Side-chain replacements in a minibinder against a YubB domain

The target is a YubB ferredoxin-like domain-containing protein from Bacillota.

Target sequence: MPIVQNILHVQGGSAQAAALFDFIADRRYGRGSVDLGRITPMPPWVYRQPTNLDLLAKYGEENCSRGWCLQNWGVDQNTLRPQKSAREYDGGTSVRFQTADRDVRELIRKLSLVFKDLYLDYLWASEDVGSLVGAAQYRDGEALIEFIPAPGSRAAIEKALDILGAKASDFGLAYNPTLGSYEYKGGVTNEQERSHPAGRNAHRVF

Starting binder sequence: SLIEIVSARLDAVEEKWNSGGMTRSLEDVLIILEAIINHLKNTPLGPDDDADERERYLRRAQALYERVAAAYRAAQ

The two are predicted to dock like this:
Amino acid sequence: MPIVQNILHVQGGSAQAAALFDFIADRRYGRGSVDLGRITPMPPWVYRQPTNLDLLAKYGEENCSRGWCLQNWGVDQNTLRPQKSAREYDGGTSVRFQTADRDVRELIRKLSLVFKDLYLDYLWASEDVGSLVGAAQYRDGEALIEFIPAPGSRAAIEKALDILGAKASDFGLAYNPTLGSYEYKGGVTNEQERSHPAGRNAHRVF
Amino acid sequence: SLIEIVSARLDAVEEKWNSGGMTRSLEDVLIILEAIINHLKNTPLGPDDDADERERYLRRAQALYERVAAAYRAAQ
Repeated sequence: MPIVQNILHVQGGSAQAAALFDFIADRRYGRGSVDLGRITPMPPWVYRQPTNLDLLAKYGEENCSRGWCLQNWGVDQNTLRPQKSAREYDGGTSVRFQTADRDVRELIRKLSLVFKDLYLDYLWASEDVGSLVGAAQYRDGEALIEFIPAPGSRAAIEKALDILGAKASDFGLAYNPTLGSYEYKGGVTNEQERSHPAGRNAHRVF
Repeated sequence: SLIEIVSARLDAVEEKWNSGGMTRSLEDVLIILEAIINHLKNTPLGPDDDADERERYLRRAQALYERVAAAYRAAQ
């Protein structure tokens, strides 16, 4: 399950930004952490214990924690390592948090409905570099600006590395000028596996 | 305070609803009201917060939620 790095920047007033960060904070760790249940609460009837096939059949997947989270948050669990996110928070207008496998764009859009005068700049990048990456600005429930480059494209890889604060070499990638994009170095299992750009870039929004 | 912020949001939504000036989708109105209700129920009161005022806002939010939910169901 790849980790997705998330950045939420808040524009529009430091007092309201601080209130937003308190609104989403995990109560255990405070400002800088993110609890997705603060945005869309999990109802008390959701079965929260470990499941097996019999329990999934009995309750229905959408009434068990993992399935409910996928349907209502877009991820199968809450944020990863919320204590780390709180420790890294510097008191400013940005928070960083981690999610499993996916971004949480719809939750950020919902958050913008509550704080209607703030501009929420949301960035996400999978640690599977270039496969899931983008940026969007939300205000009052609307996506004002979006940049979602095609998976595997040069633009996607470069945007992901920028969000991750990493170099291509940290992920075994090298720029190939003949391709005009990146390729994995040292693959040993399949000669047909080559990085090919998807050919489409999303709009640049930042 | 957070209670003051969500209470002000409720006032604004209620004003738009009552005036007939609501242009936002009913689904989004329900999302806003659910968030307000959740925070009014579950945010610990600070030393300057008035518990009776919080309760009045919570009851107003819940009543508005029911009216909007009924309109949403009627529009299905």

Nothing here is measured: every structure and outcome is a computational prediction.

Problem: Binder Ala12, in helix 1, has no lasting contact with the target. What does A12E do?

Solution: Predicted affinity is much higher, and this variant becomes the baseline. Glu12 lies against target Lys116 and forms a salt bridge with it, a likely source of the gain. Binder Leu2 and Glu34 also pick up contacts with target Ala19 and Pro41, respectively.

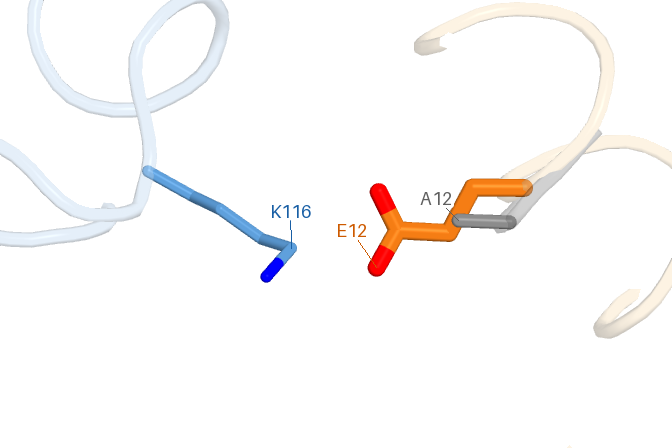
A12E beside target Lys116, with the old side chain gray, the new one orange and the target's residues blue. In every panel, a dashed line is a polar contact in that particular model; the discussion ignores those that don't recur across predictions.

Problem: Binder Thr43, in a loop, only grazes target Arg38. How does T43K fare?

Solution: It is a much poorer predicted binder. Lys43 merely brushes target Arg27, and a positive charge may be unwelcome near two arginines.

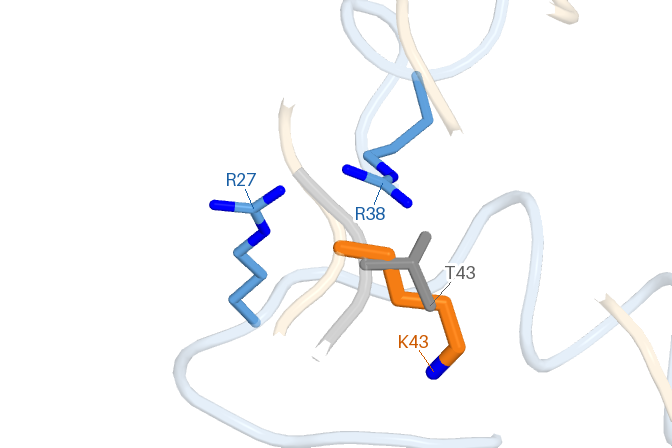
T43K with target Arg27 and Arg38.

Problem: Binder Asp28, in helix 2, forms a salt bridge with target Arg109 and rests against Leu113. What follows from D28Q?

Solution: Predicted affinity is far lower. Gln28 still meets target Leu113, but a neutral amide cannot keep the salt bridge, which probably explains the drop. The bridge from binder Arg9 to target Asp140 also disappears, as does some packing by binder Leu2 and Arg24.

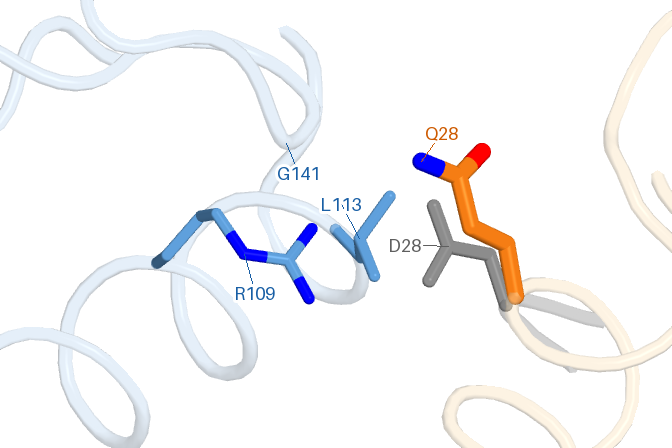
D28Q with target Arg109, Leu113 and Gly141.

Problem: Binder Arg24, in a loop, lies against target Leu113 and pairs with the charge of Asp140. What is the effect of R24G?

Solution: The variant is a poorer predicted binder. Glycine has no side chain and keeps neither contact, which likely accounts for the loss, even though binder Ile5 now reaches target Ala19.

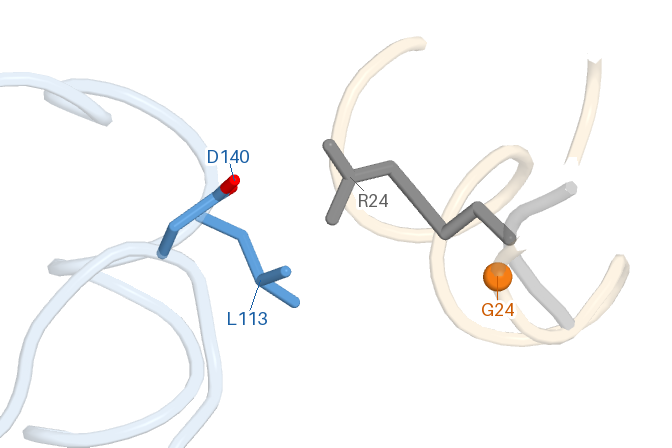
R24G with target Leu113 and Asp140.

Problem: Binder Ile32, in helix 2, sits against target Leu113. How does I32M compare with the baseline?

Solution: Its predicted affinity is much lower. Met32 still touches target Leu113, while binder Arg24 gains a hydrogen bond to the backbone of target Asp140 and binder Glu34 leaves target Pro41. These contacts do not explain so large a loss.

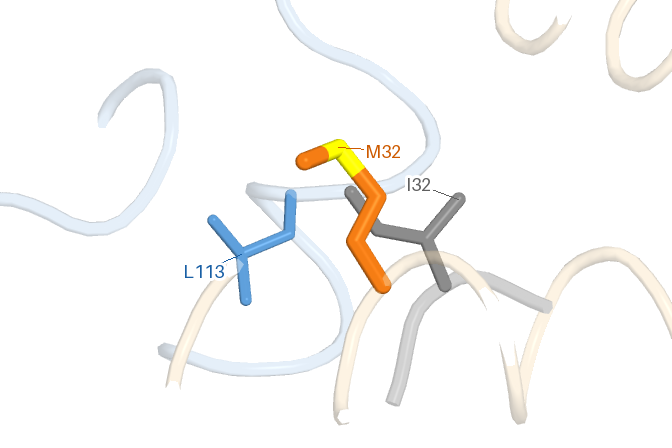
I32M with target Leu113.

Problem: What happens when binder Asp28, the partner of target Arg109 and Leu113, takes the replacement D28I?

Solution: The result is a far poorer predicted binder, with no reliable placement on the target. Isoleucine cannot pair with arginine, and a hydrophobic side chain apparently does not compensate.

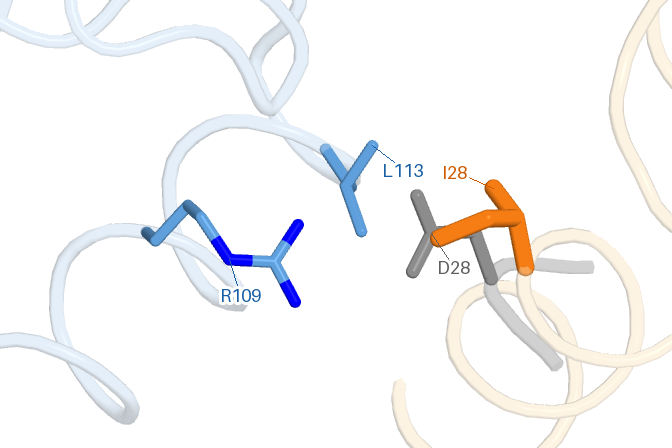
D28I with target Arg109 and Leu113.

Problem: Binder Ala35, in helix 2, is in light contact with target Phe23, Ile39 and Val114. What does A35F bring?

Solution: Predicted affinity is much lower. Phe35 presses against all three residues and target Leu111, but binder Arg24 and Glu34 lose contact with target Leu113 and Pro41, respectively. The rigid ring may be too bulky to fit without disturbing the rest of the interface.

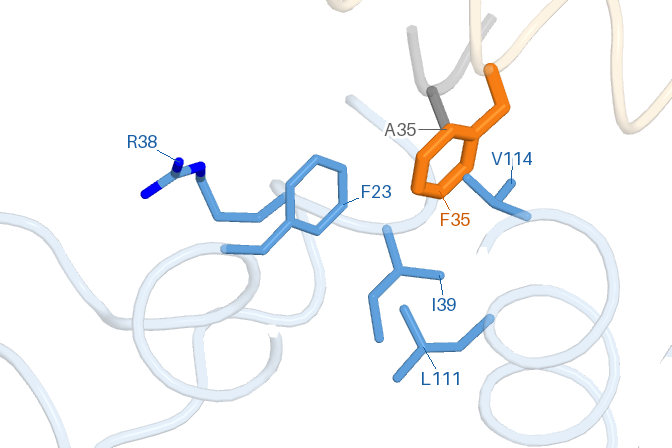
A35F with target Phe23, Arg38, Ile39, Leu111 and Val114.

Problem: D28Y puts a tyrosine where binder Asp28 meets target Arg109 and Leu113. How does it fare?

Solution: This variant has far lower predicted affinity, and its position on the target is uncertain. Tyrosine's hydroxyl can form hydrogen bonds, but is presumably no substitute for a compact, charged carboxylate.

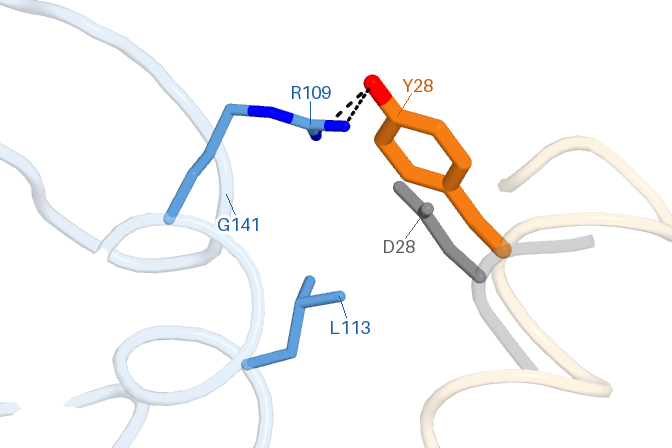
D28Y with target Arg109, Leu113 and Gly141.

Problem: Binder Arg24 touches target Leu113 and makes a salt bridge with Asp140. What comes of R24Y?

Solution: The variant is a better predicted binder and becomes the baseline, now A12E/R24Y. Tyr24 lies against both target residues and hydrogen-bonds to Asp140. A ring with a polar tip seems to suit this partly hydrophobic, partly acidic spot, even without a salt bridge.

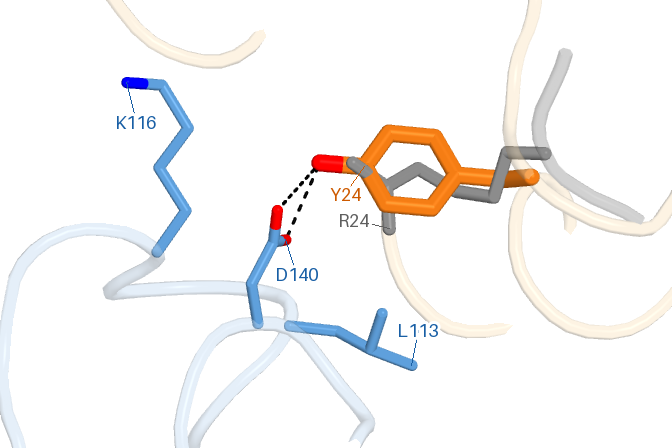
R24Y with target Leu113, Lys116 and Asp140.

Problem: Binder Glu66, in helix 3, makes no persistent contact with the target. What does E66A do?

Solution: Predicted affinity is essentially unchanged, and the baseline keeps Glu66. Ala66 does not engage the target either, so the position is probably too remote to matter.

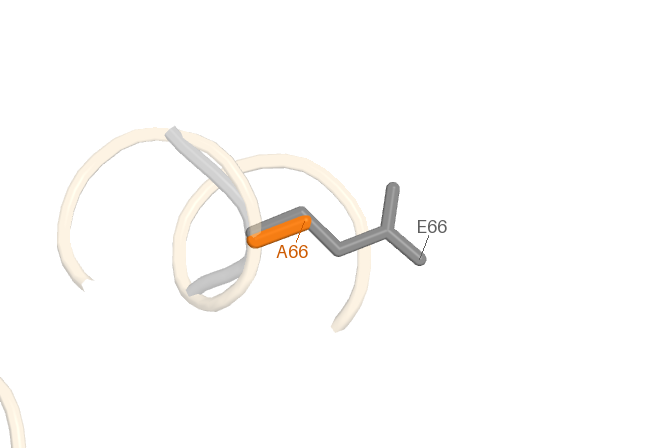
E66A, with no target residue near enough to draw.

Problem: Binder Arg9, in helix 1, hydrogen-bonds to the backbone of target Leu113 and Val114, lies along Lys116 and forms a salt bridge with Asp140. What is the outcome of R9M?

Solution: It gives a much poorer predicted binder that cannot be placed with confidence. Methionine is long but lacks arginine's charge and hydrogen-bond donors, so the polar network is presumably lost.

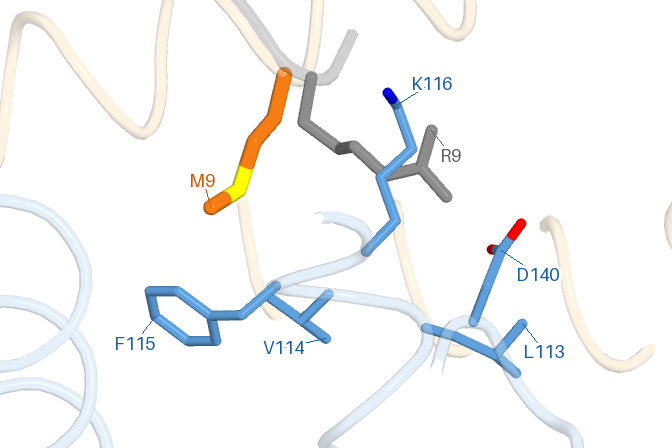
R9M with target Leu113, Val114, Phe115, Lys116 and Asp140.

Problem: How does the baseline respond to D28F, at the binder aspartate that contacts target Arg109 and Leu113?

Solution: Predicted affinity is far lower, and no dependable bound arrangement emerges. Like glutamine, isoleucine and tyrosine, phenylalanine removes the negative charge, which points to the salt bridge as the feature that matters.

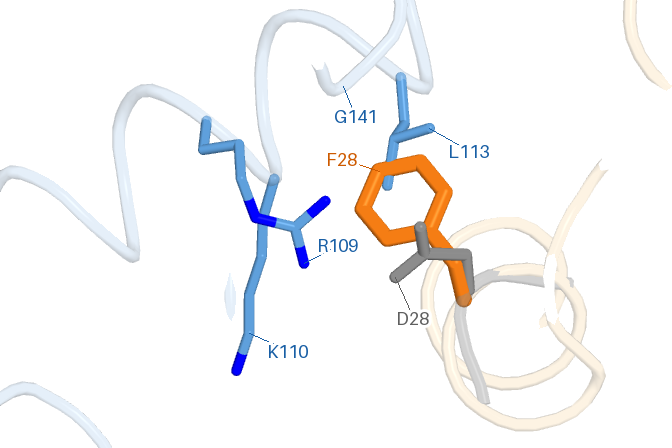
D28F laid onto the earlier design's pose, with target Arg109, Lys110, Leu113 and Gly141.

Problem: In the current baseline, binder Ala35 rests against target Phe23. What follows from A35Q?

Solution: Predicted affinity is higher, and the baseline becomes A12E/R24Y/A35Q. Gln35 fits against target Ile39 and Val114 and hydrogen-bonds to the backbone of Lys110, while binder Arg9 adds packing against target Val114. Unlike phenylalanine, glutamine is slim and flexible, which may let it fill the space while satisfying a backbone polar group.

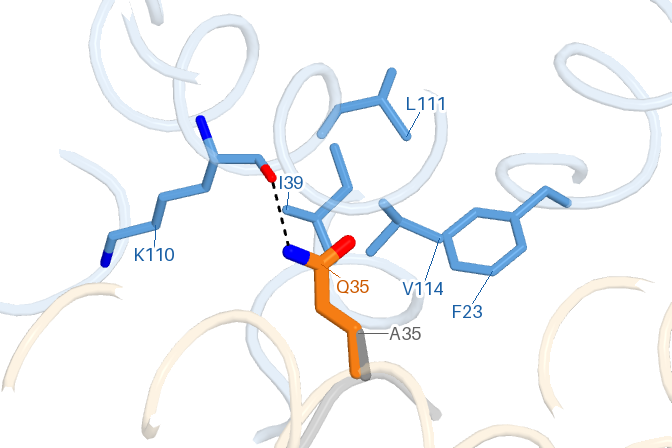
A35Q with target Phe23, Ile39, Lys110, Leu111 and Val114.

Problem: Binder Leu2, in helix 1, contacts target Asp22 and Phe23. How does L2V compare?

Solution: It is about as good a predicted binder as the baseline, which keeps Leu2. Val2 retains both contacts, suggesting that a shorter hydrophobic side chain suffices. Elsewhere, binder Asn38 and Pro44 gain contacts, while binder His39 loses a hydrogen bond to target Arg38.

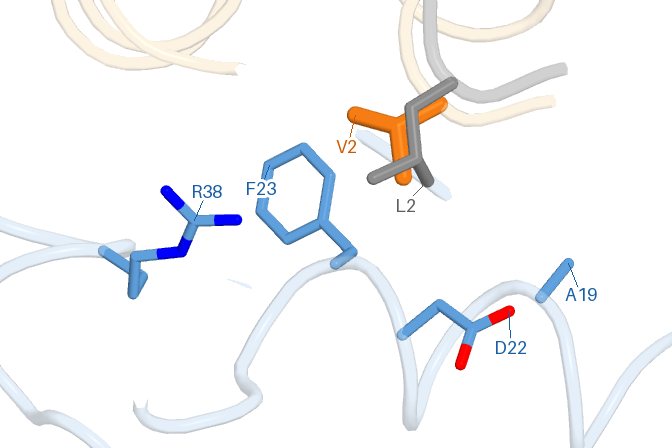
L2V with target Ala19, Asp22, Phe23 and Arg38.

Problem: Binder Asn42, in helix 2, hydrogen-bonds through its backbone to target Arg27. What is the effect of N42H?

Solution: Predicted affinity stays about level, and Asn42 remains. His42 makes the same bond, likely because a backbone interaction depends little on the side chain.

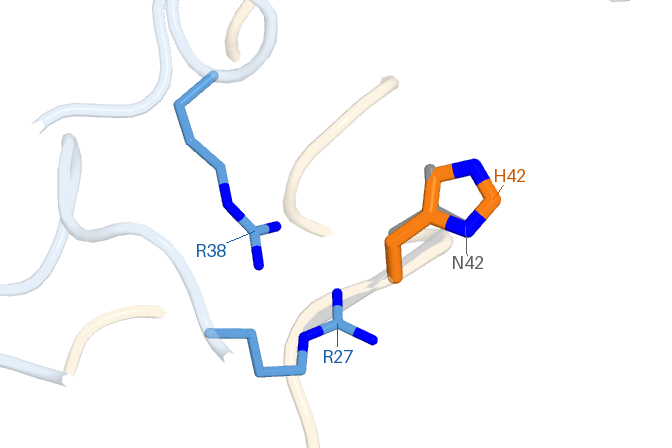
N42H with target Arg27 and Arg38.

Problem: Binder Asn38, in helix 2, leans on target Pro41. What does N38Y bring?

Solution: The variant is a comparable predicted binder and is not carried forward. Tyr38 reaches target Arg38 as well as Pro41, but binder His39 loses a hydrogen bond to that arginine, so the changes may cancel.

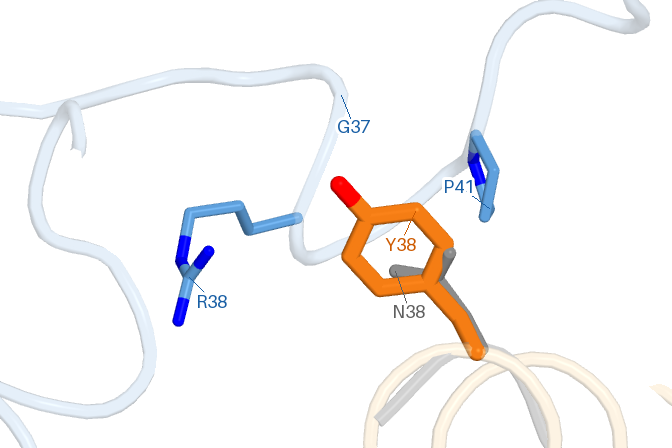
N38Y with target Gly37, Arg38 and Pro41.

Problem: Binder Tyr24 lies against target Leu113 and Asp140, hydrogen-bonding to the latter. How does Y24K fare?

Solution: There is little change in predicted affinity, so Tyr24 stays. Lys24 touches target Leu113, forms a salt bridge with Asp140 and hydrogen-bonds to that residue's backbone. Its hydrocarbon stem and charged tip seem to do much the same job as tyrosine's ring and hydroxyl.

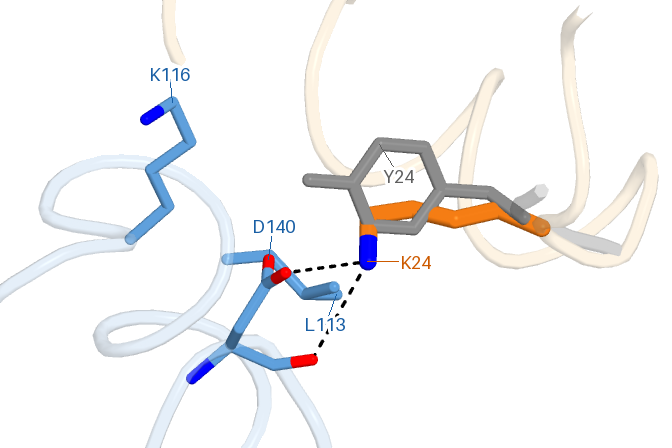
Y24K with target Leu113, Lys116 and Asp140.

The best variant overall is A12E/R24Y/A35Q, a far better predicted binder than the start, with a confidently modelled interface.

Final binder sequence: SLIEIVSARLDEVEEKWNSGGMTYSLEDVLIILEQIINHLKNTPLGPDDDADERERYLRRAQALYERVAAAYRAAQ

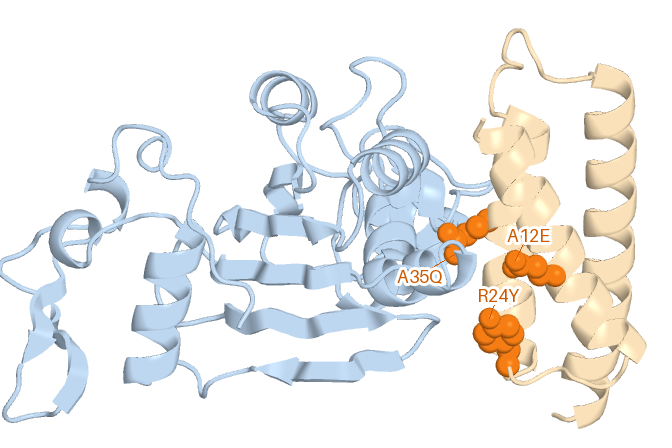
The whole final complex, with the target pale blue, the binder pale orange and the side chains that differ from the start as orange spheres.

Against this target, the predictions favor a binder that covers the hydrophobic surface around target Leu113 and Phe23 and pairs with the charges beside it. Binder Arg9 and Asp28 supply salt bridges to target Asp140 and Arg109, respectively, and every neutral replacement tried costs much predicted affinity. Binder Ile31 and Ile32 cover target Leu113, with isoleucine strongly preferred to methionine at 32. Glutamate is favored over alanine at binder position 12, although its bridge to target Lys116 is not a steady feature of the final model.

Binder position 24 does best with tyrosine or lysine, reaching both target Leu113 and Asp140, and position 35 with a slender hydrogen-bonding glutamine. Binder positions 2, 38, 42 and 66 tolerate the one replacement tried at each. The predictions argue against glycine at 24, phenylalanine at 35, lysine at 43 and any loss of charge at 9 or 28.